# Nanobody mutants against a putative response regulator from Leptospira

The target was a putative response regulator from Leptospira.

Target sequence: MTKKNILIVEDEPFLGLNIKQKIESFGFHVIAVVPSGDEAFQIVSEKVPDLILMDINLEGSLDGIETAESLREQFSVPVLFLTGFLDETSKQRINQNSSYAYLMKPFSTDQLKEAVTGFMV

Starting nanobody sequence: QVQLVESGGGLVQAGGSLRLSCAASGFTGNFKISGWYRQAPGKQRELVAAIFLGGNTYYGDSVKGRFTISRGNAKNTVYLQMNSLSVEDTAVYYCARIADGLLNFGDEDVYDYWGQGTQVTVSS

Structure prediction before any mutation:
Amino acid sequence: MTKKNILIVEDEPFLGLNIKQKIESFGFHVIAVVPSGDEAFQIVSEKVPDLILMDINLEGSLDGIETAESLREQFSVPVLFLTGFLDETSKQRINQNSSYAYLMKPFSTDQLKEAVTGFMV
Amino acid sequence: QVQLVESGGGLVQAGGSLRLSCAASGFTGNFKISGWYRQAPGKQRELVAAIFLGGNTYYGDSVKGRFTISRGNAKNTVYLQMNSLSVEDTAVYYCARIADGLLNFGDEDVYDYWGQGTQVTVSS
Repeated sequence: MTKKNILIVEDEPFLGLNIKQKIESFGFHVIAVVPSGDEAFQIVSEKVPDLILMDINLEGSLDGIETAESLREQFSVPVLFLTGFLDETSKQRINQNSSYAYLMKPFSTDQLKEAVTGFMV
Repeated sequence: QVQLVESGGGLVQAGGSLRLSCAASGFTGNFKISGWYRQAPGKQRELVAAIFLGGNTYYGDSVKGRFTISRGNAKNTVYLQMNSLSVEDTAVYYCARIADGLLNFGDEDVYDYWGQGTQVTVSS
């Protein structure tokens, strides 16, 4: 497995750290865990990751889907959304872009591993 | 109307091989996940293998190293190569696919489409 770079966007720090530990155990490199879309933009501008793990329900002015759409204006990077709830409007927004996918919580470690591994460009 | 059609099932002696095919029609996009499930008599249906749009694969523990899932040149065809078959592999094999962006691949309820199944029987 070539080492791949992953950005995690999650505003709950303990959950973000838990996800990071799992991702690293799969053999990937987590370049950062950031709590907001603004910080995600700053990280991606410096180093484009191979995949972004994005919580849809971020605190602040933009949700996770809005953050991903804003990033796509300048960068081509796949986004895997992690969510406990997803309404039909949000499903449609995600499904219209082949570079997006989602994983519903709760998910197993195997589900996270295969989703991350199988979805990277 | 999306249809999944399995083929390649049949009777085979233990130690032998079979190749299952799953062709899809009536769908113009790409499936995010394509999988094979099987159901042996008296048992619950179980995930055998899955292949993701990006090419990554998953195998159940009982078939790992013996079975290979792959995607054909025709992008709507998925194969399951089954080697070193034993009587415990006797089951109806089902093709299933997810068109949605959902990647919780192990849950049967998330698959949008299912085939009718093909019987594989392994004799001793």

Every structure and every effect on binding described here was computed, not measured.

## N56A and F105T

The first mutant changed Asn56 in the binder's CDR2 loop and Phe105 in CDR3. Their contacts were unknown because the starting design, the initial reference, could not be placed reliably on the target. The net result of N56A with F105T was poorer predicted binding. The mutant's placement was also uncertain, leaving the loss unexplained.

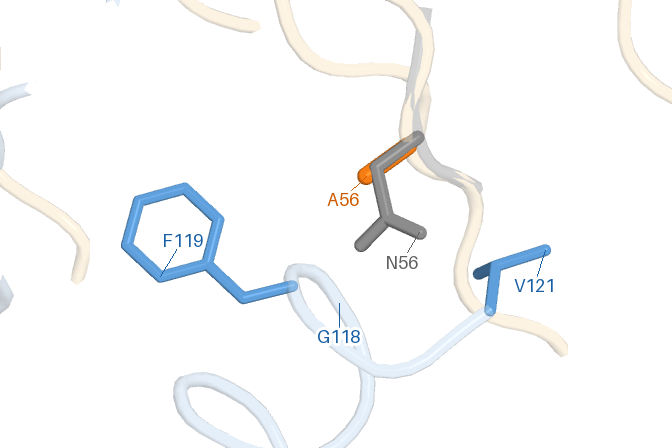
N56A near target Gly118, Phe119 and Val121, with the old binder overlaid on the new pose (old side chain gray, new orange, target residues blue). Each close-up shows one of several predicted models, with close polar atoms joined by dashes; the text counts only contacts that most of the models share.

## D100G and G101W

These changes removed the charge of Asp100 and added bulk at Gly101, CDR3 residues with no established partners. The modelled interaction with the target suffered. No dependable structure showed why.

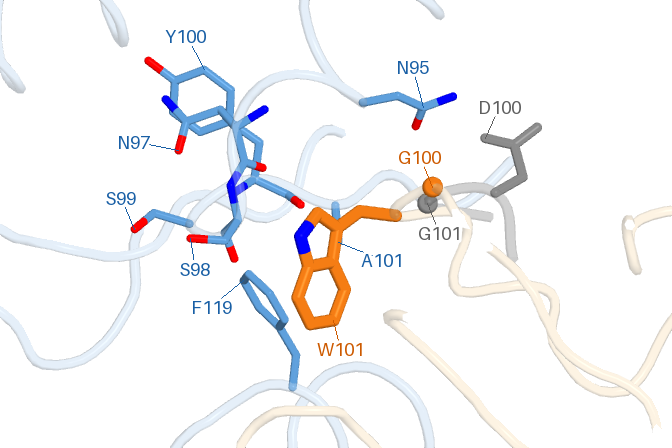
D100G and G101W near target Asn95, Tyr100, Ala101 and Phe119.

## G54K and L102M

Gly54 in CDR2 became a positively charged lysine and Leu102 in CDR3 a flexible methionine; neither had known contacts. Predicted affinity stood below that of the reference. The binding geometry remained unresolved.

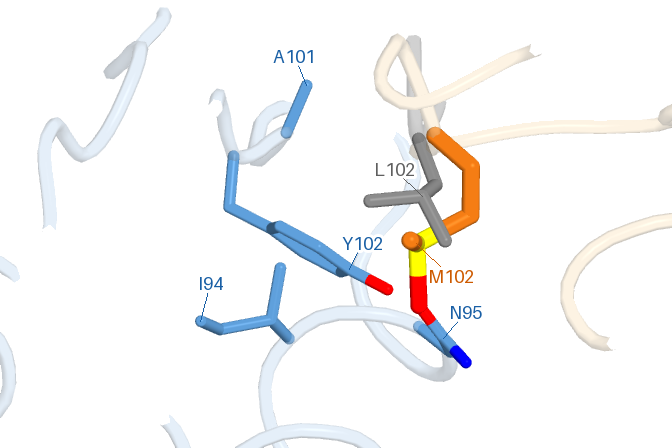
L102M near target Ile94, Asn95, Ala101 and Tyr102, with the old binder overlaid on the new pose.

## N56T and G101V

Branched side chains replaced the binder's Asn56 and Gly101, whose partners were undefined. This mutant had lower computed affinity than the reference. Its model was too uncertain to implicate either change.

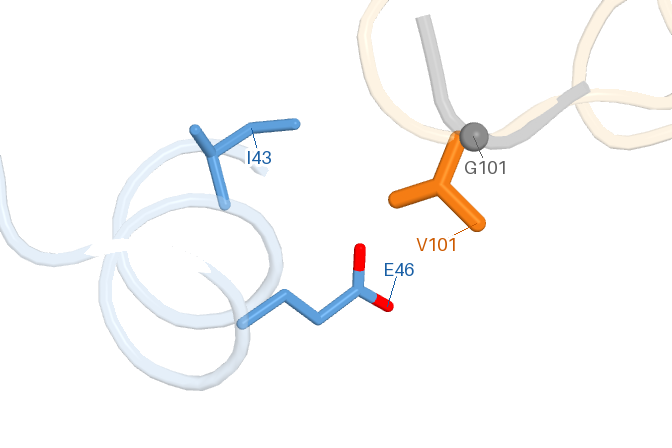
G101V near target Ile43 and Glu46, with the old binder overlaid on the new pose.

## F52S

Phe52 in CDR2, with no assignable contacts, became a small, polar serine. With F52S, predicted binding came out weaker than for the reference. The ring may have supplied useful packing, but no reliable pose confirmed this.

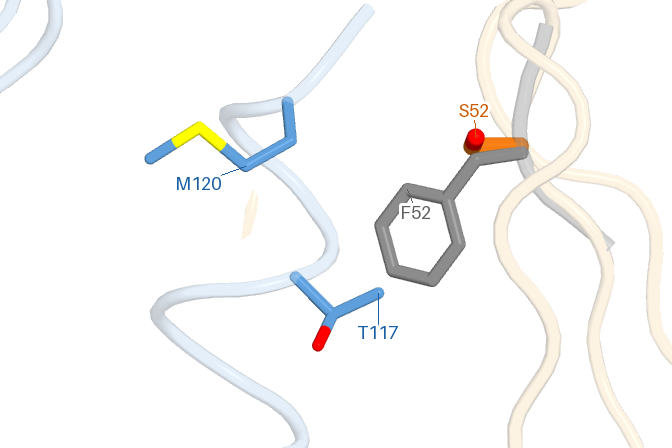
F52S near target Thr117 and Met120, with the old binder overlaid on the new pose.

## F52H

The same phenylalanine became histidine, a smaller, more polar ring. The result was poorer predicted binding. Contacts were again unresolved, but a ring alone appeared insufficient.

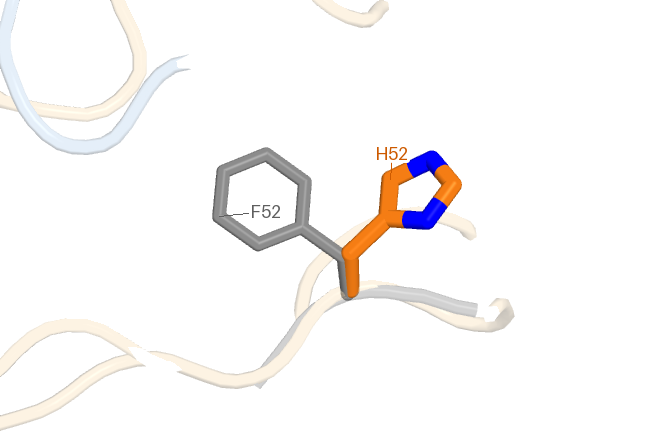
F52H, with the old binder overlaid on the new pose and no target residue close enough to draw.

## L102N

The binder's Leu102, whose contacts were unknown, became asparagine, similar in size but polar. The predicted interaction benefited greatly, and this mutant became the reference. The binder now adopted a well-defined pose, with its Asn102 resting against target Tyr102. The site may suit a compact amide better than a hydrophobic side chain, although this contact alone did not explain so large a gain.

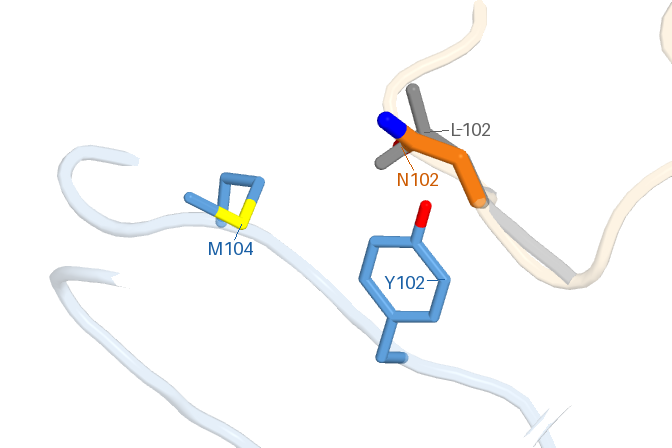
L102N near target Tyr102 and Met104.

## F52Y and D107N

This mutant added a hydroxyl to binder Phe52, which lay against target Glu114, and neutralized CDR3 Asp107, which grazed target Gln111. Predicted affinity stood far below that of the reference. The binder could no longer be placed reliably, and the two effects could not be separated.

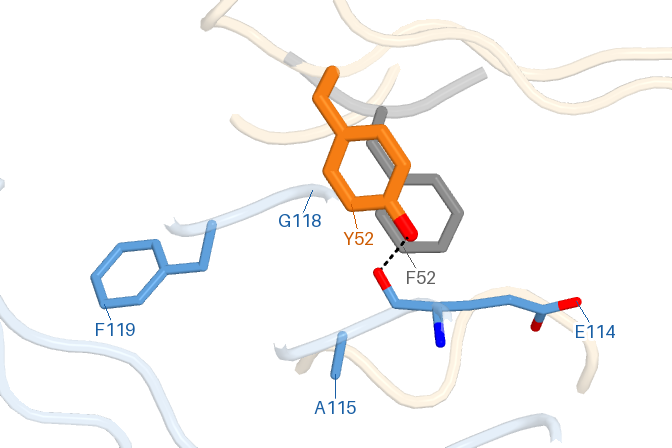
F52Y near target Glu114, Ala115, Gly118 and Phe119.

## N104I and D107H

Isoleucine replaced CDR3 Asn104, which contacted target Leu103 and Met104 and hydrogen-bonded to the latter's backbone. Histidine replaced Asp107, at the edge of target Gln111. The mutant had far lower computed affinity than the reference. Its pose was uncertain, possibly in part because an isoleucine side chain cannot form hydrogen bonds.

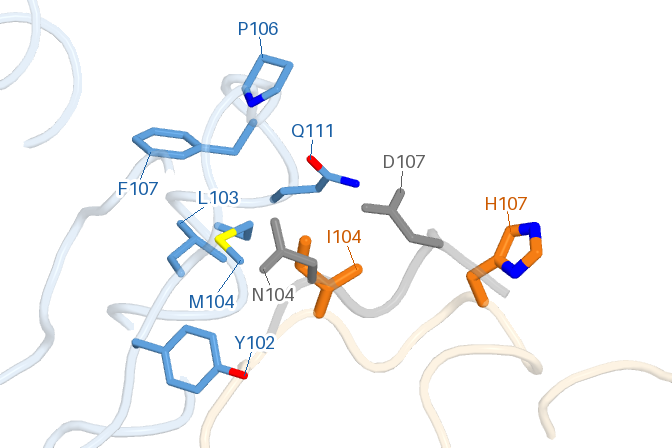
N104I and D107H near target Leu103, Met104 and Gln111.

## F52W

Binder Phe52, which rested on target Glu114, was enlarged to tryptophan. With F52W, predicted binding came out much weaker than for the reference. Trp52 lay against target Gly118 instead. Binder Asn56 lost its hydrogen bonds to target Glu114, and binder Lys32 its bond to the target's Ser98 backbone, suggesting that the larger ring displaced the binder.

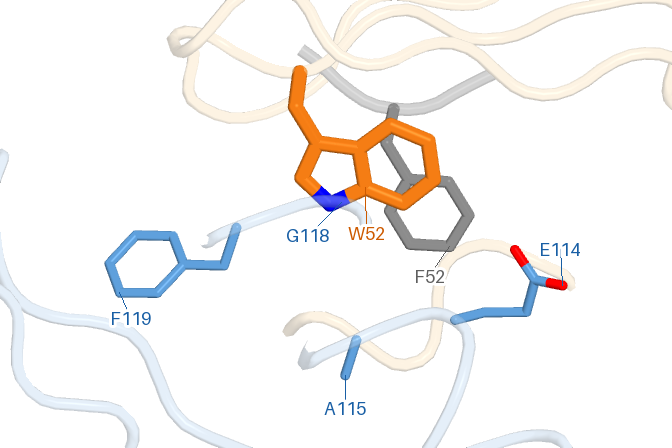
F52W near target Glu114, Ala115, Gly118 and Phe119.

## D107P

Proline replaced binder Asp107, which only brushed target Gln111. The result was far poorer predicted binding, with no dependable pose. So slight a contact hardly explained this; proline's constrained backbone may have distorted CDR3.

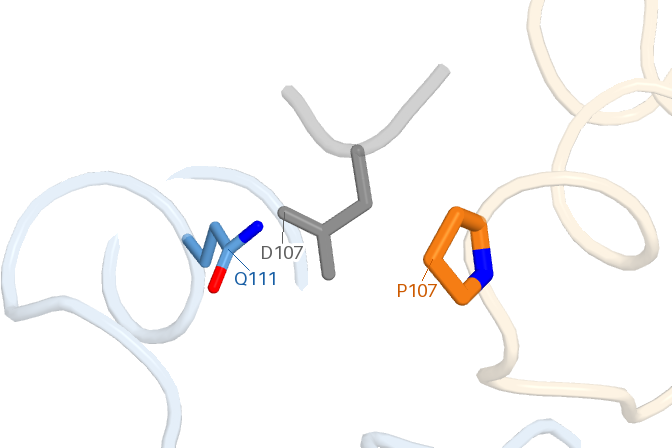
D107P near target Gln111, with the mutant overlaid on the earlier design's pose.

## N56D and D100A

Before these changes, binder Asn56 hydrogen-bonded to the side chain and backbone of target Glu114 and touched target Thr117. Binder Asp100 formed a salt bridge with target Lys91 and a hydrogen bond with target Tyr102. The modelled interaction suffered.

Asp56 gained a hydrogen bond to Thr117 but placed a negative charge beside Glu114, while Ala100 merely grazed target Asn95. Binder Lys32 also lost its bond to target Ser98. Both charge repulsion and lost polar contacts could have contributed.

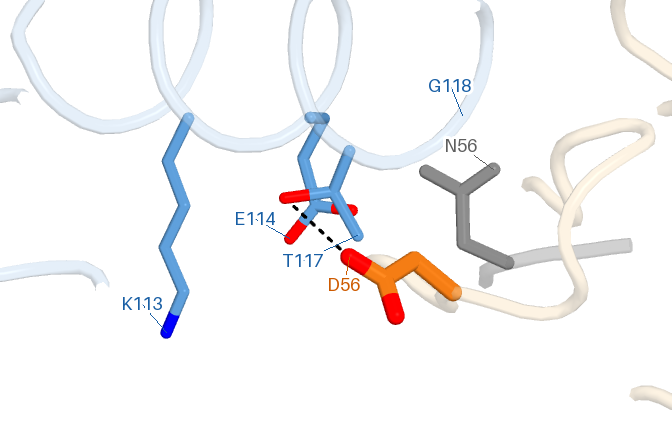
N56D near target Lys113, Glu114, Thr117 and Gly118.

## K32R and G106T

Arginine replaced CDR1 Lys32, which hydrogen-bonded to the target's Ser98 backbone, and threonine replaced CDR3 Gly106, which scarcely reached target Gln111. Predicted affinity stood far above that of the reference, and both changes were carried forward.

Arg32 bonded to the backbone of target Tyr100, and Thr106 gained a hydrogen bond to Gln111. Arginine's longer reach, threonine's hydroxyl or both may have been responsible.

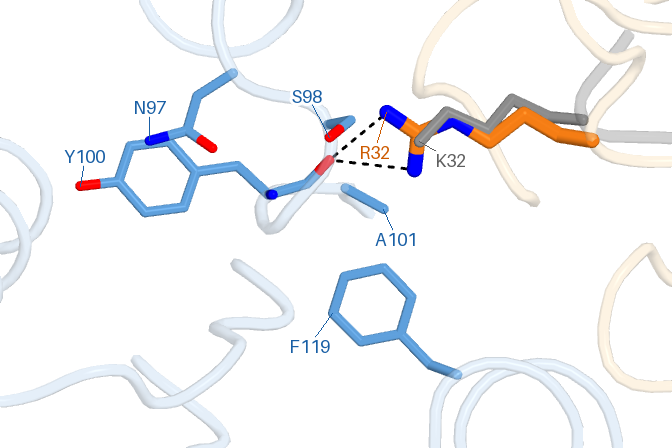
K32R near target Asn97, Ser98, Tyr100, Ala101 and Phe119.

## I33V and D100G

This mutant shortened CDR1 Ile33, which had no persistent target contact, and removed the side chain of binder Asp100, which by now only brushed target Asn95 and Tyr102. It had higher computed affinity and became the reference.

Val33 still made no steady contact and Gly100 grazed Asn95, but binder Asn104 gained packing and a hydrogen bond with target Gln111. The benefit was probably indirect, perhaps through a resettling of CDR3. D100G had fared differently alongside G101W in the starting design, and neither mutant isolated its effect.

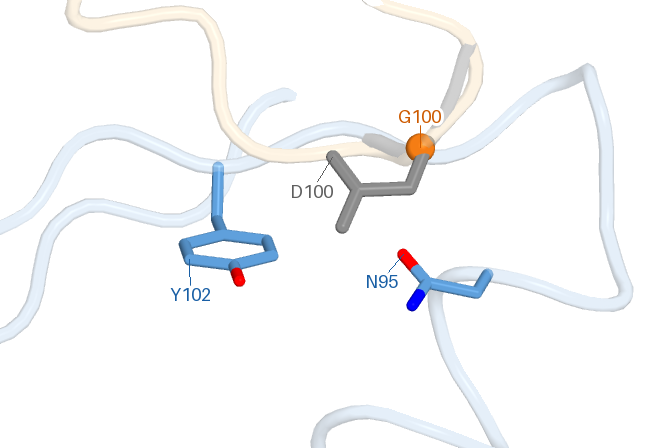
D100G near target Asn95 and Tyr102.

## N56L and F105H

Leucine replaced binder Asn56, which touched target Thr117 and hydrogen-bonded to target Glu114 and the Gly118 backbone. Histidine replaced binder Phe105, which lay across target Gln111 and Glu114. With both changes, predicted binding came out much weaker than for the reference.

Leu56 kept its neighbours but not the hydrogen bonds, and His105 contacted only Glu114. Binder Tyr58 and Asn104 lost hold of target Asp110 and Gln111, respectively. New packing by binder Phe52 on target Gly118 and binder Leu103 on target Phe119 apparently did not compensate.

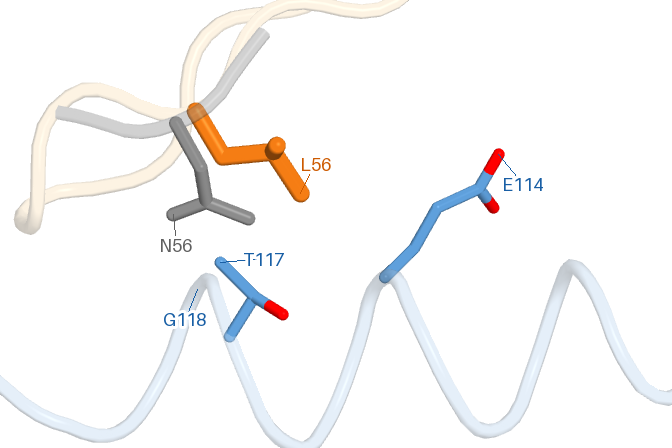
N56L near target Glu114, Thr117 and Gly118.

## F52P and L103F

These changes replaced binder Phe52, which rested on target Glu114, and CDR3 Leu103, which sat against target Ala101 and Ala115 and shared a backbone hydrogen bond with target Tyr102. The net result was far poorer predicted binding.

Phe103 kept those contacts and added target Phe119, whereas Pro52 contacted target Gly118. Binder Tyr58 gained contact with Glu114, but binder Asn56 traded its bonds to Glu114 and Gly118 for one to the target's Thr117 backbone. This suggested a shift of CDR2, which either change could have caused.

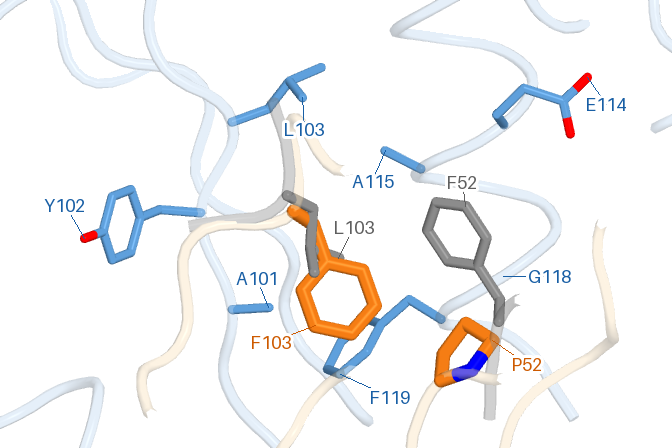
F52P and L103F near target Ala101, Glu114, Ala115, Gly118 and Phe119.

## N56R and G100D

Arginine replaced binder Asn56, the hydrogen-bond partner of target Glu114 and Gly118, and binder Gly100, which grazed target Asn95, reverted to aspartate. Predicted affinity stood far below that of the reference.

Arg56 touched Gly118 and bonded to the target's Met120 and Val121 backbones, but approached the like charge of target Lys4. Asp100 hydrogen-bonded to target Asn95 and Tyr102. As with N56L and F105H, binder Phe52 and Leu103 gained packing, while Tyr58 and Asn104 lost their contacts with target Asp110 and Gln111. Rearrangement and repulsion probably outweighed the new bonds.

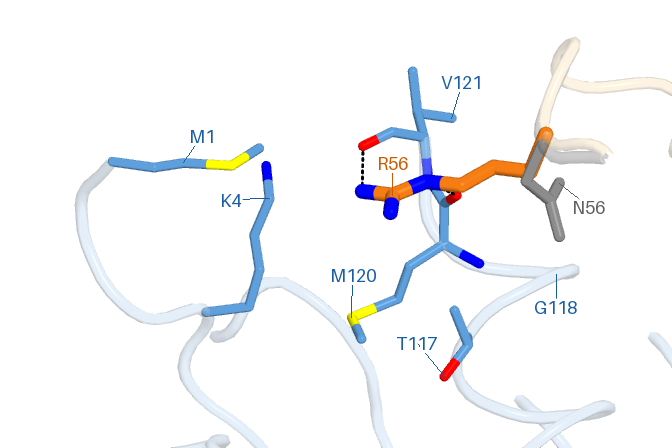
N56R near target Lys4, Gly118, Met120 and Val121, with the old binder overlaid on the new pose.

## The design with K32R, I33V, D100G, L102N and G106T

The best design carried these five changes. It had a confidently modelled interface and far stronger predicted binding than the start.

Final sequence: QVQLVESGGGLVQAGGSLRLSCAASGFTGNFRVSGWYRQAPGKQRELVAAIFLGGNTYYGDSVKGRFTISRGNAKNTVYLQMNSLSVEDTAVYYCARIAGGNLNFTDEDVYDYWGQGTQVTVSS

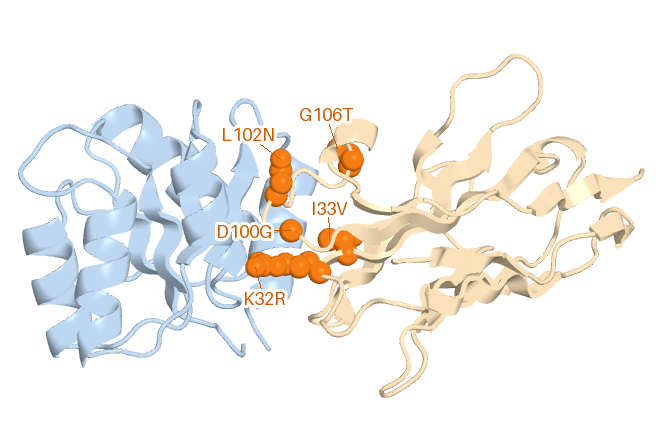
The final complex, with the target pale blue, the binder pale orange and side chains that differ from the start as orange spheres.

## What the predictions favored

The predictions favored a CDR3 running along the target strand from Ala101 to Met104, with binder Gly101 and Leu103 pairing backbone to backbone with target Tyr102. The clearest single preference was a compact, polar asparagine at binder position 102. Hydrophobic binder Leu103 and Phe105 supplied packing, Asn104 and Thr106 hydrogen-bonded to target Gln111, and Arg32 in CDR1 reached the target's Tyr100 backbone. Valine at 33 and glycine at 100 were supported only as a pair.

In CDR2, the models favored phenylalanine at 52 against target Glu114, with Tyr58 resting on target Asp110. A neutral amide at 56 appeared to suit target Glu114 and the Gly118 backbone, although every replacement there came with a second change. The predictions argued against smaller, more polar or bulkier residues at binder position 52, proline at 107 and, less directly, charged or nonpolar residues at 56 and loss of the amide at 104.